Changing a nanobody step by step against a DUF4298 domain-containing protein

The target is a DUF4298 domain-containing protein from the Chryseobacterium group; the sequence used here may be only one domain of it. DUF stands for "domain of unknown function".

Target sequence: MEIDLERITEMENALNQTDQLIKEMENLLKKWEENLPNYQKLYNYYYSEEWSKDFEAANENKFPVGFPHGVLSEDAAYNTLGDFRELSLRMLKIGVKGVE

The site is mostly helical. One stretch offers aromatic residues, Tyr43, Tyr46, Tyr47, Trp51 and Phe55, with the acidic Glu56 and Glu60 beside them. A loop contributes two more acids, Glu74 and Asp75. A further helical stretch runs from Tyr78 to Arg90 and presents Asp83 and Glu86 along with the basic Arg85 and Arg90. A binder therefore meets aromatic surface, much negative charge and a little positive charge.

Everything below, structures and outcomes alike, is computed: binding is predicted from a model's score for the interface, and nothing has been measured.

The binder is a nanobody, a single antibody domain that reaches its target mainly through three loops, CDR1, CDR2 and CDR3. Residues are numbered sequentially along the chain, not by an antibody scheme.

Starting binder sequence: QVQLQESGGGLVQAGSSLRLACAATGSTSNIGRLGWYRQAPGKQRGMVAIIKDYDSTNYADSVKGRFTISRDNAKNTVYLQMNSLKPEDTATYYCHAKERSRLLAGGEPYSYWGQGTQVTVSS

In silico complex, binder last:
Amino acid sequence: MEIDLERITEMENALNQTDQLIKEMENLLKKWEENLPNYQKLYNYYYSEEWSKDFEAANENKFPVGFPHGVLSEDAAYNTLGDFRELSLRMLKIGVKGVE
Amino acid sequence: QVQLQESGGGLVQAGSSLRLACAATGSTSNIGRLGWYRQAPGKQRGMVAIIKDYDSTNYADSVKGRFTISRDNAKNTVYLQMNSLKPEDTATYYCHAKERSRLLAGGEPYSYWGQGTQVTVSS
């Protein structure tokens, strides 16, 4: 009986690549989950009247020179919130494929 | 692939009302924010009103209480009701639509602008 060493090598490589991705994904998913409270705070702020008030203050140059207020730019919060949601949707789509 | 067409601008006297409309056509399902911006001669284009998911809205302080943004989802149309108009409201008004995420593929524009409609308020 002849042993197919090329097949075994290919499967060993697939195992190792899959193991590496599992480790990286587990770490990223943990960080993603830990960040959900920050996402929710930013979401609530962006959709609140306080964001509008603070946005106008930024347009009127009412903040100290050098104070970071990029969250009050026209698009920064919107973009970050949207991208976070889009990646959450991609995780759902990809996850379905993995459990079929 | 979103096209925006404004209508409803014109010349009116101070204290009058106008209603602007912006009809959106094309691939509108990925739009997460609609709005009205204005630009007077010699000024930067600035936010007037925006409408987001769940009909959440934000207004420039200069128009709060006088202007109302709304939308008709069946017609893919956003409106700006402008009451108690002042000469300071004179500007070209632009409709703006923004896609929900920068990560949406296809190479299409993230943001879309209309051609603008002129509003002139005389004393």
């Amino acid at each position: 009986m002849e042993i197919d060493l090329e097949r075994i090598t290919e499967m060993e490589n697939a195992l190792n690549q899959t193991d590496q991705l599992i480790k990286e994904m587990e770490n990223l998913l943990k960080k993603w989950e830990e960040n959900l409270p920050n996402y929710q705070k930013l979401y609530n702020y962006y959709y609140s009247e306080e964001w509008s008030k603070d946005f106008e203050a930024a347009n009127e140059n009412k903040f100290p020179v050098g104070f970071p207020h990029g969250v009050l730019s026209e698009d920064a919060a919107y973009n970050t919130l949207g991208d976070f949601r889009e990646l959450s949707l991609r995780m759902l789509k990809i996850g379905v494929k993995g459990v079929e | 692939q979103v096209q925006l067409q404004e209508s409803g601008g014109g010349l009116v006297q101070a204290g009058s009302s106008l209603r602007l409309a912006c009809a959106a056509t094309g691939s509108t399902s990925n739009i997460g924010r609609l709005g009205w911006y204005r630009q007077a001669p010699g000024k930067q284009r600035g936010m007037v009103a925006i409408i987001k998911d769940y009909d959440s809205t934000n207004y420039a302080d200069s128009v709060k209480g006088r202007f109302t943004i709304s939308r008709d989802n069946a017609k893919n149309t956003v409106y700006l009701q402008m009451n108690s108009l002042k000469p300071e409201d004179t500007a070209t008004y632009y409709c703006h639509a923004k896609e929900r995420s920068r990560l949406l593929a296809g190479g299409e524009p993230y943001s879309y602008w209309g051609q603008g409609t002129q509003v002139t308020v005389s004393s």

In the starting model, the binder's Arg33 (CDR1) forms a salt bridge with target Asp75 and packs against Tyr78. In CDR2, Lys52 and Ser56 hydrogen-bond to the backbone of Tyr46 and Tyr47, while Asn58 sits by Trp51 and Ser52. In CDR3, Lys98 pairs with Asp75, Ser101 and Arg102 engage Asp83, and Leu103 packs among Asp83, Glu86 and Leu87. This design is the first reference. Each step mutates the current reference, which is replaced only when a variant is predicted to do better.

Step 1. The mutations are p.Tyr54Phe and p.Asn58Arg in CDR2 and p.Ser101His in CDR3. In terms of binding, the trio is predicted to be a step backward from the reference, which stays. Before the change, Tyr54 packs on target Tyr43, Asn58 hydrogen-bonds to Ser52 and to the backbone of Ser48, and Ser101 hydrogen-bonds to Asp83. The new complex is not modelled reliably enough to read its contacts. Perhaps the loss of two small polar groups, at 58 and 101, matters, but the three changes cannot be separated.

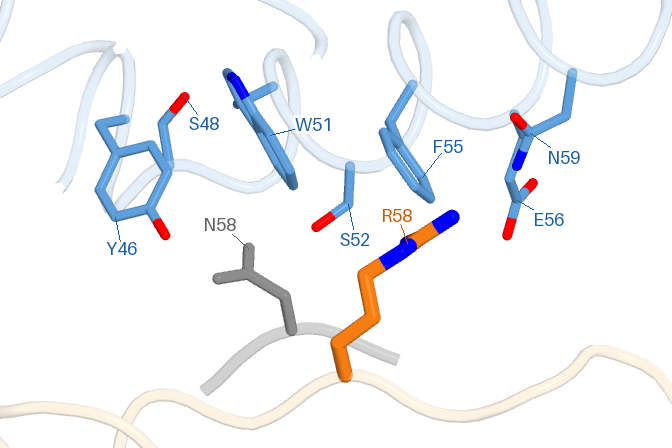
Step 1, p.Asn58Arg near target residues Trp51, Ser52, Phe55 and Glu56, with the old side chain in gray, the new one in orange and the target in blue. These views use one predicted model apiece and draw its polar contacts as dashes; the text counts only contacts that most of the models share.

Step 2. Here p.Tyr54Ala in CDR2 joins p.Arg100Leu and p.Tyr110Asp in CDR3. As a result of these mutations, predicted affinity toward the target is neither gained nor lost, and the reference stays. Ala54 gives up the packing on Tyr43. Leu100 removes a positive charge that sat close to target Arg85, and makes only slight contact with Tyr78, Gly82 and Asp83. Asp110 loses the hydrogen bond to Asn79, though the binder's Lys98 now makes one there while losing its salt bridge with Asp75. Gains and losses may simply offset each other.

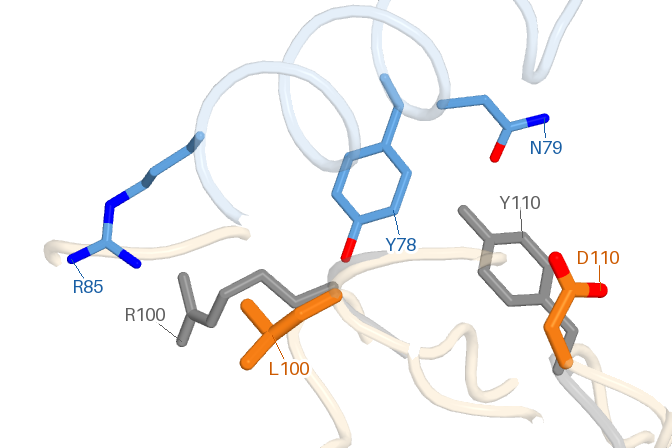
Step 2, p.Arg100Leu and p.Tyr110Asp beside target residues Tyr78, Asn79 and Arg85.

Step 3. A single mutation, p.Ser101Gly, is made in CDR3. Probably, it leaves the binder binding the target less tightly, so the model predicts, and the reference is kept. Ser101 hydrogen-bonds to target Asp83 and packs on Glu86. Glycine has no side chain to do either, which plausibly explains the drop, although the new pose is too uncertain to confirm it. As nothing else changes, the result belongs to this position alone.

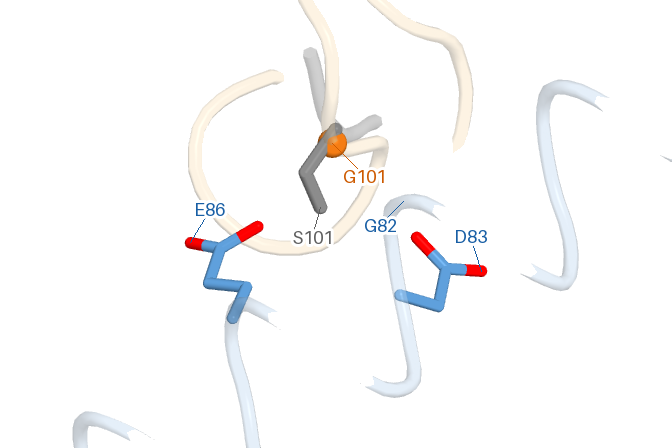
Step 3, p.Ser101Gly beside target residues Gly82, Asp83 and Glu86.

Step 4. The mutations are p.Tyr59Trp in CDR2, with p.Leu103Val and p.Tyr110Met in CDR3. The interface with the target is plausibly less stable in the prediction, and the reference stays. Tyr59 only grazes Ser52 to begin with. Leu103 does more: it packs on Asp83, Glu86 and Leu87, and its backbone hydrogen-bonds to Arg90. Tyr110 hydrogen-bonds to Asn79, which methionine's side chain is poorly suited to replace. Valine is also smaller than leucine and may fill the space less well. The model gives no dependable view of the new contacts, and the shares of blame stay unknown.

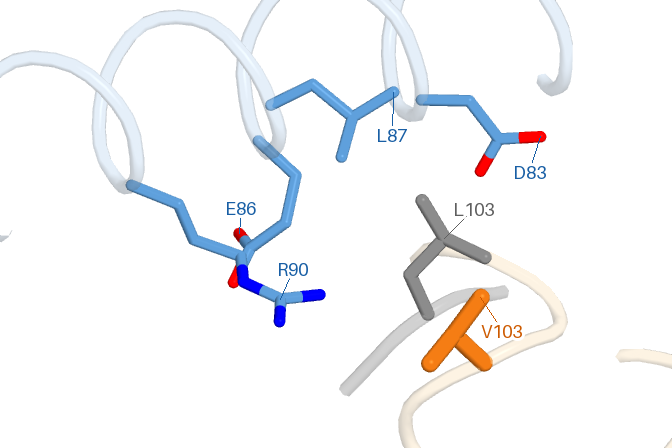
Step 4, p.Leu103Val among target residues Asp83, Glu86, Leu87 and Arg90.

Step 5. This step combines p.Lys52Arg in CDR2 with p.Leu103Phe and p.Tyr110Phe in CDR3. Carrying them, the complex with the target appears less stable than the reference in the model, so the reference is retained. Lys52 hydrogen-bonds to the backbone of Tyr46 and packs on Tyr46 and Tyr47; arginine keeps the charge but is bulkier. Phe103 is larger than leucine, and Phe110 lacks the hydroxyl of tyrosine. A poorer fit is a reasonable guess, but the pose is too unsure to show where.

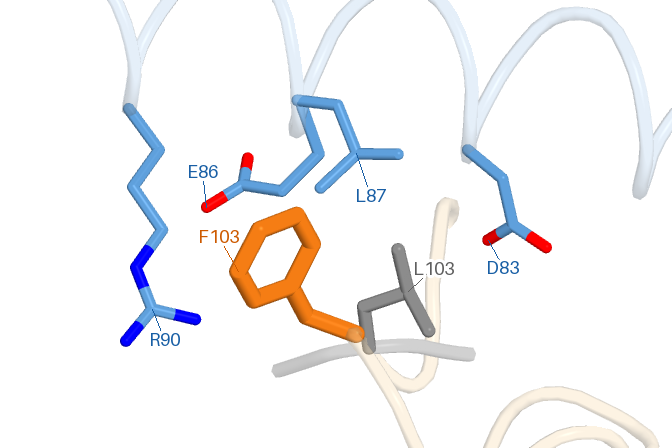
Step 5, p.Leu103Phe among target residues Asp83, Glu86, Leu87 and Arg90.

Step 6. Two CDR2 mutations, p.Lys52Thr and p.Asp53Phe, accompany p.Leu103His in CDR3. In terms of binding, the combination is predicted to be a step backward from the reference, which is not replaced. Threonine is shorter than Lys52 and uncharged, so it may not reach the backbone of Tyr46. Asp53 has only light contact with Tyr47 beforehand. His103 puts a more polar ring where leucine packed. The new arrangement cannot be read with confidence, and no one mutation can be singled out.

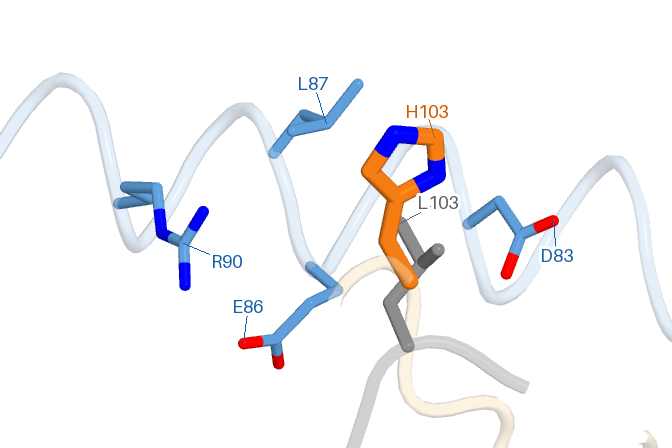
Step 6, p.Leu103His among target residues Asp83, Glu86, Leu87 and Arg90.

Step 7. One CDR3 residue changes: p.Glu99Asn. As a result, predicted affinity toward the target is gained, and this variant becomes the reference. Glu99 hydrogen-bonds to Tyr78 through its backbone; in the new model that bond is absent and Asn99 just brushes Tyr78. The listed contacts therefore do not account for the gain. A likely contributor is charge: the glutamate faced a site rich in acids, and asparagine is neutral.

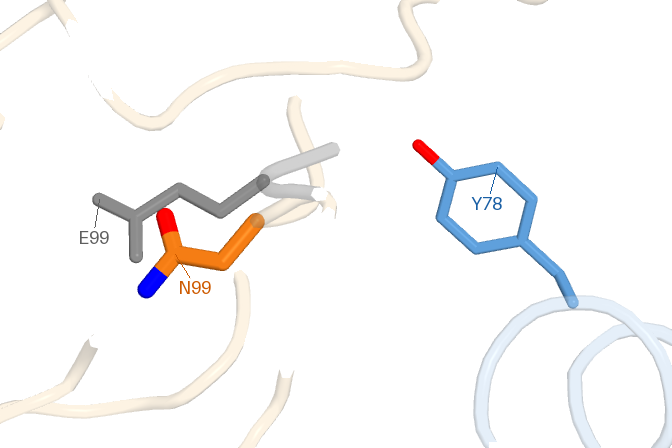
Step 7, p.Glu99Asn beside target residue Tyr78.

Step 8. Three neighbouring CDR3 residues change: p.Arg100His, p.Arg102Leu and p.Leu103Arg. Probably, this leaves the binder binding the target much less tightly, by the model's estimate, and the reference stands. Arg102 forms a salt bridge with Asp83, with packing on Asp83 and Asn79 besides; leucine cannot supply the charge. Arg103 meanwhile puts a charge where Leu103 packed. The loss of the Asp83 salt bridge is a plausible cause, but the trio acts together and its pose is unclear.

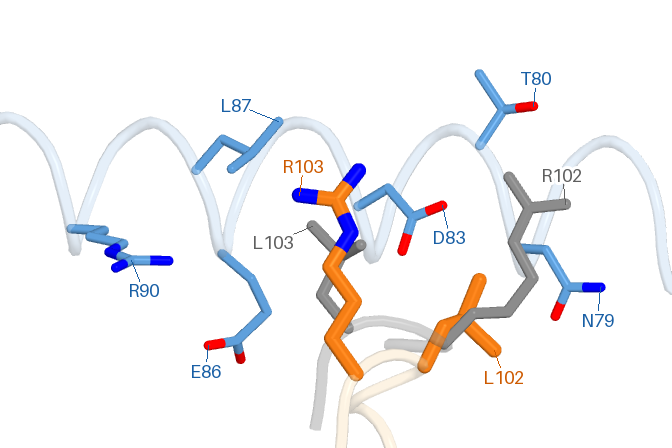
Step 8, p.Arg102Leu and p.Leu103Arg near target residues Asn79, Asp83, Glu86 and Arg90.

Step 9. The mutations are p.Ser56Asn in CDR2 and p.Asn99Gly in CDR3. The interface with the target is plausibly more stable in the prediction, and the pair is carried forward as the reference. Asn56 still packs on Tyr47. Gly99 restores the backbone hydrogen bond to Tyr78, a contact that needs no side chain. Elsewhere, Met47 now packs on Glu74, Tyr54 on Tyr47 and Asn58 on Phe55, while Asp61 moves out of contact with Glu56. These added contacts fit the gain, without showing which mutation matters more.

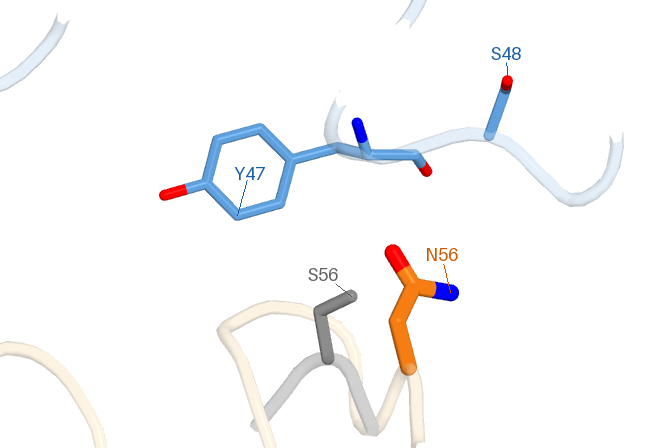
Step 9, p.Ser56Asn beside target residues Tyr47 and Ser48.

Step 10. This step brings together p.Leu34Val in CDR1, p.Gly99Leu in CDR3 and p.Ser111Gly, also in CDR3. Carrying them, the complex with the target appears less stable than the reference in the model, so the reference stays. Positions 34 and 111 have no steady target contact before or after, and Leu99 keeps the backbone bond to Tyr78. Leu103 still packs on Glu86. The losses lie in CDR2, where Tyr54 gives up Tyr43 and Tyr47, and Asn58 gives up Phe55. They fit the drop, but how these mutations would cause them is not evident.

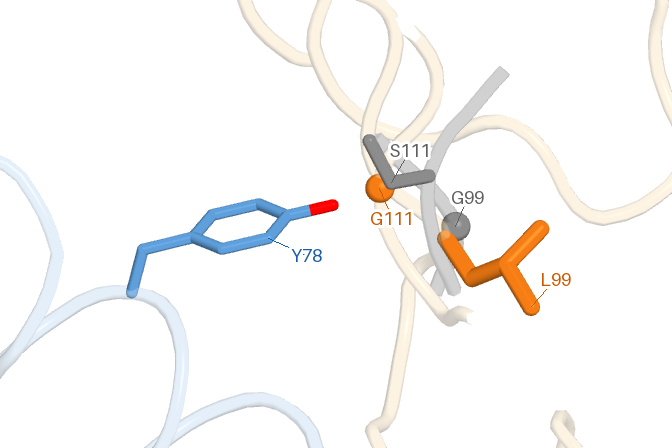
Step 10, p.Gly99Leu and p.Ser111Gly, with target residue Tyr78.

Step 11. Three CDR2 residues change: p.Asp53Pro, p.Tyr54Ile and p.Asn58His. In terms of binding, the set is predicted to be an improvement over the reference and takes its place. Pro53 packs on Tyr78 as well as Tyr47. Ile54 keeps the packing on Tyr47 but loses the hydrogen bond to Tyr43. His58 hydrogen-bonds to both Ser52 and Glu56 and packs on Phe55, where Asn58 reached only Ser52 with a hydrogen bond. A ring that is also polar plausibly suits this mixed patch, though the credit is shared among three mutations.

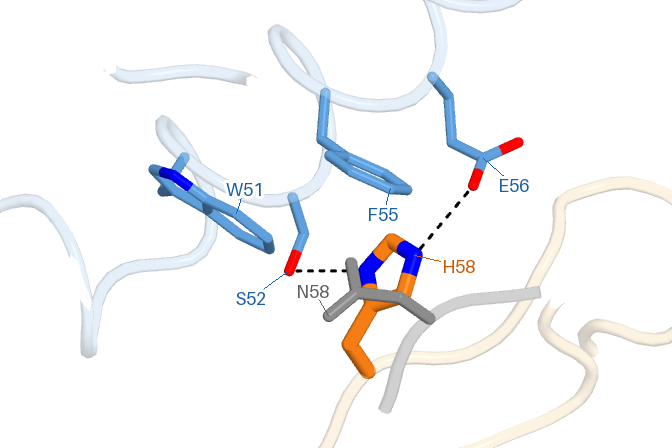
Step 11, p.Asn58His among target residues Trp51, Ser52, Phe55 and Glu56.

Step 12. The mutations are p.Ile54His and p.Tyr59Arg in CDR2, plus p.Ser111Gly in CDR3. As a result, predicted affinity toward the target is gained, and the variant becomes the reference. Curiously, the contacts thin out. His54 loses the packing on Tyr47 and only skims Tyr43, Arg59 stays in slight contact with Glu56, and Gly111 touches nothing. The binder's Tyr110 also loses its hydrogen bond and packing with Asn79. The contacts do not explain this gain.

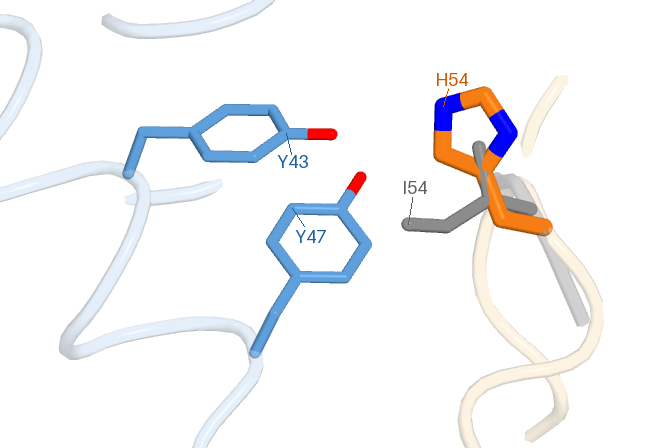
Step 12, p.Ile54His beside target residues Tyr43 and Tyr47.

Step 13. Here p.Gly32Ile in CDR1 is paired with p.Lys98Arg in CDR3. Probably, the pair leaves the binder binding the target far less tightly, according to the prediction, and the reference stays. Ile32 has the same slight contact with Tyr78 as glycine. Arg98 keeps the salt bridge with Asp75 and adds a hydrogen bond to Asn79, but the backbone bonds from both residue 98 and Arg33 to Tyr78 disappear. Positive charge at 98 is evidently not enough by itself; the bulkier side chains may disturb the fit around Tyr78.

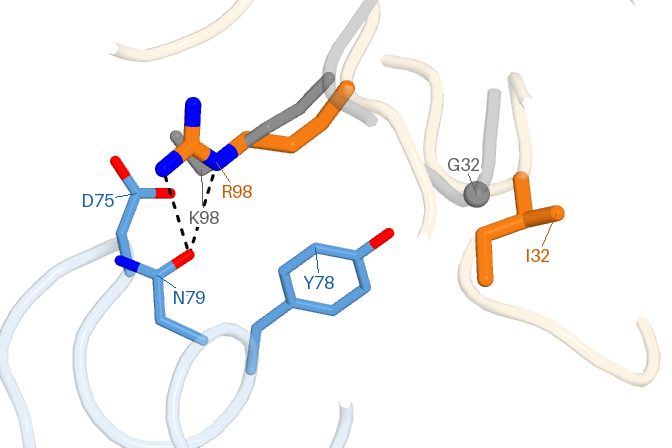
Step 13, p.Lys98Arg and p.Gly32Ile near target residues Asp75, Tyr78 and Asn79.

Step 14. The mutations are p.Lys52Trp and p.His58Arg in CDR2, with p.Leu103Val in CDR3. The interface with the target is plausibly much less stable in the prediction, and the reference is kept. Trp52 packs on Tyr46 and Tyr78 but gives up Tyr47 and the bond to the Tyr46 backbone. Arg58 retains only Phe55, losing the hydrogen bonds to Ser52 and Glu56. Val103 keeps all of leucine's contacts, and Tyr110 even regains Asn79. The lost polar contacts in CDR2 are the likelier source of trouble, though this remains an inference.

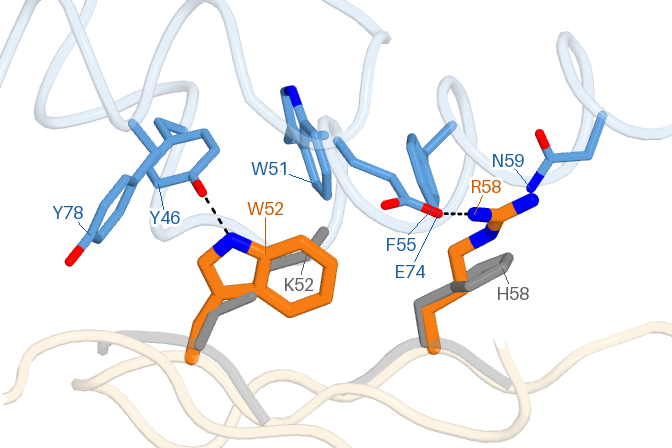
Step 14, p.His58Arg and p.Lys52Trp near target residues Tyr46, Trp51, Phe55 and Tyr78, with the old binder laid onto the new pose.

Step 15. This step joins p.Pro53Arg in CDR2 with p.Lys98Gly and p.Ser101Gly in CDR3. Carrying them, the complex with the target appears far less stable than the reference in the model, so nothing is carried forward. Pro53 had packed on Tyr47 and Tyr78, Lys98 had paired with Asp75, and Ser101 had bonded to Asp83. Two glycines remove the side chains behind those polar contacts, a plausible reason for the fall. The resulting pose is too doubtful to inspect, and the three effects are mixed.

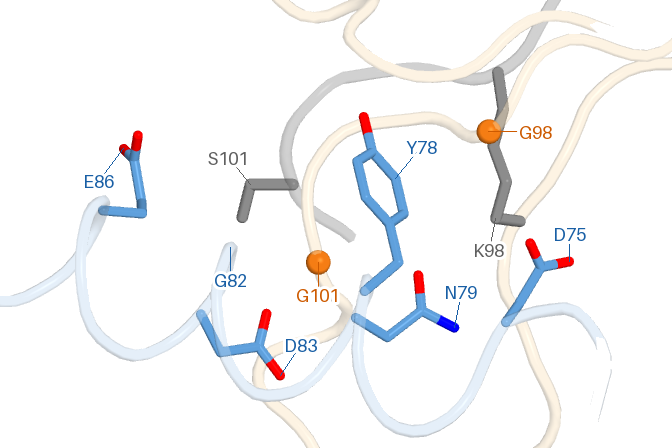
Step 15, p.Lys98Gly and p.Ser101Gly near target residues Asp75, Tyr78, Asp83 and Glu86.

Step 16. Two CDR2 positions return to their starting residues, p.Asn56Ser and p.His58Asn, alongside p.Arg100Leu in CDR3. In terms of binding, this is predicted to be a step backward from the reference, which stays. Ser56 still packs on Tyr47 but loses the hydrogen bond to its backbone. Asn58 keeps Ser52 and loses Glu56 and Phe55. Leu100 relieves the like charge near Arg85, yet gains only faint contact with Tyr78 and Gly82. Fewer polar contacts in CDR2 fit the result, although Leu100 may contribute too.

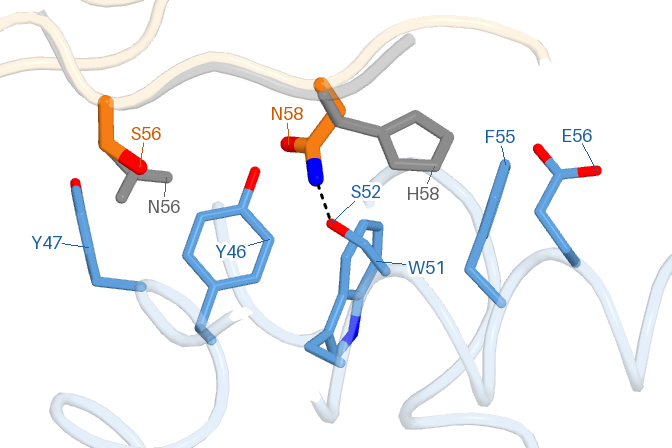
Step 16, p.His58Asn and p.Asn56Ser near target residues Tyr47, Ser52, Phe55 and Glu56.

Step 17. One CDR3 residue changes: p.Ser101Arg. As a result, predicted affinity toward the target is lost, and by a large margin; the reference stays. Arg101 forms a salt bridge with Glu86 and still packs on it, but the hydrogen bond to Asp83 is gone. Around it, Arg102 loses its backbone bond to Asp83, and Leu104 no longer packs on Glu86. The long side chain probably displaces its neighbours, and one new salt bridge does not make up for that.

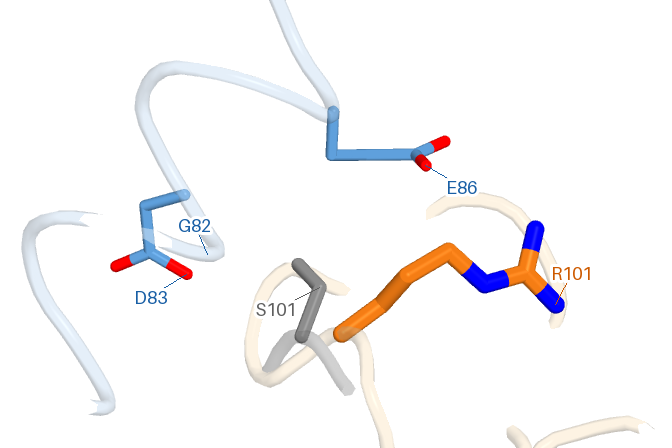
Step 17, p.Ser101Arg beside target residues Gly82, Asp83 and Glu86.

Step 18. The mutations are p.Arg59Lys in CDR2, with p.Arg100Gly and p.Leu103Glu in CDR3. Probably, they leave the binder binding the target far less tightly, in the model's view, and the reference is unchanged. Lys59 makes the same slight contact with Glu56 as arginine. Gly100 barely meets Tyr78 and Gly82. Glu103 gains a salt bridge with Arg90 but gives up leucine's packing and sits close to Glu86, another negative charge. That repulsion is a plausible reason, and Ser101 also loses its bond to Asp83.

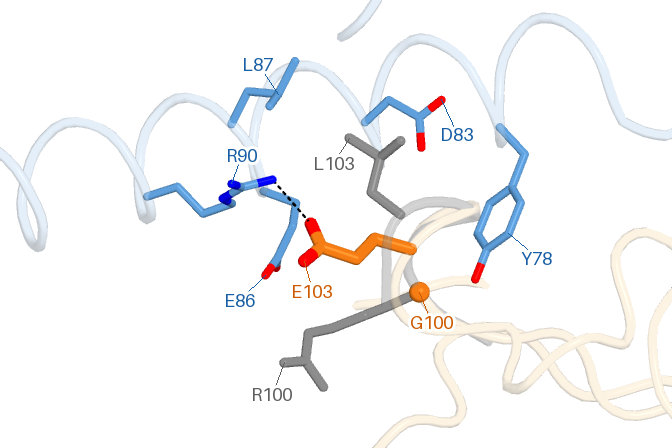
Step 18, p.Leu103Glu and p.Arg100Gly near target residues Tyr78, Asp83, Glu86 and Arg90.

The overall best is the variant from step 12, predicted to bind far better than the starting design, with moderate confidence in its modelled interface. It differs from the start by p.Asp53Pro, p.Tyr54His, p.Ser56Asn, p.Asn58His, p.Tyr59Arg, p.Glu99Gly and p.Ser111Gly.

Final binder sequence: QVQLQESGGGLVQAGSSLRLACAATGSTSNIGRLGWYRQAPGKQRGMVAIIKPHDNTHRADSVKGRFTISRDNAKNTVYLQMNSLKPEDTATYYCHAKGRSRLLAGGEPYGYWGQGTQVTVSS

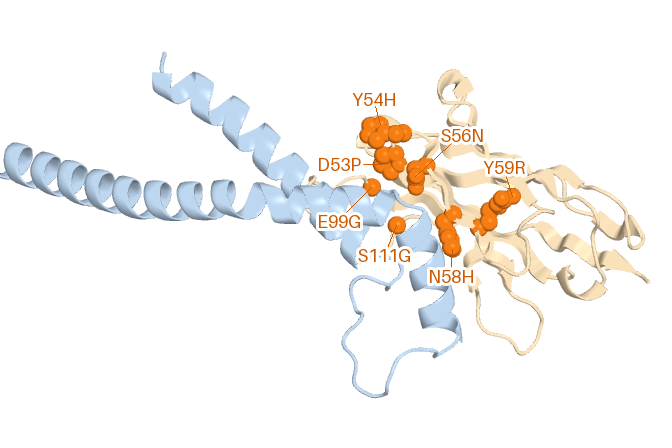
The whole final complex, with the target in pale blue, the binder in pale orange and the side chains that differ from the start as orange spheres.

What does this target want from a binder? The predictions favor a small polar residue at 101: serine reaches Asp83, and both glycine and arginine do worse when tried alone. They also favor losing the glutamate at 99. Asparagine alone helps, glycine does well in combination, and the backbone can still bond to Tyr78.

The other lessons are less certain, because mutations came together. At 103, every replacement for leucine, whether smaller, larger, polar or charged, belongs to a losing set, so a medium-sized greasy side chain looks the safest choice between Asp83 and Leu87. Lysine seems best kept at 52, by Tyr46 and Tyr47, and at 98, by Asp75. Arg102 matches the charge of Asp83, and its one replacement came in a set that fared far worse. Arg33 was never varied, but holds Asp75 and Tyr78 throughout the final interface.

In CDR2, the favored set has proline at 53 against the tyrosines, asparagine at 56 for the Tyr47 backbone, and histidine at 58 for Ser52, Phe55 and Glu56. Arginine at 58 appears only in losing sets. Position 54 tolerates varied side chains, and the gain that came with His54, Arg59 and Gly111 remains unexplained. What to avoid, then, is negative charge facing the acids, bulk at 101, and trading a well-fitted contact for a new salt bridge.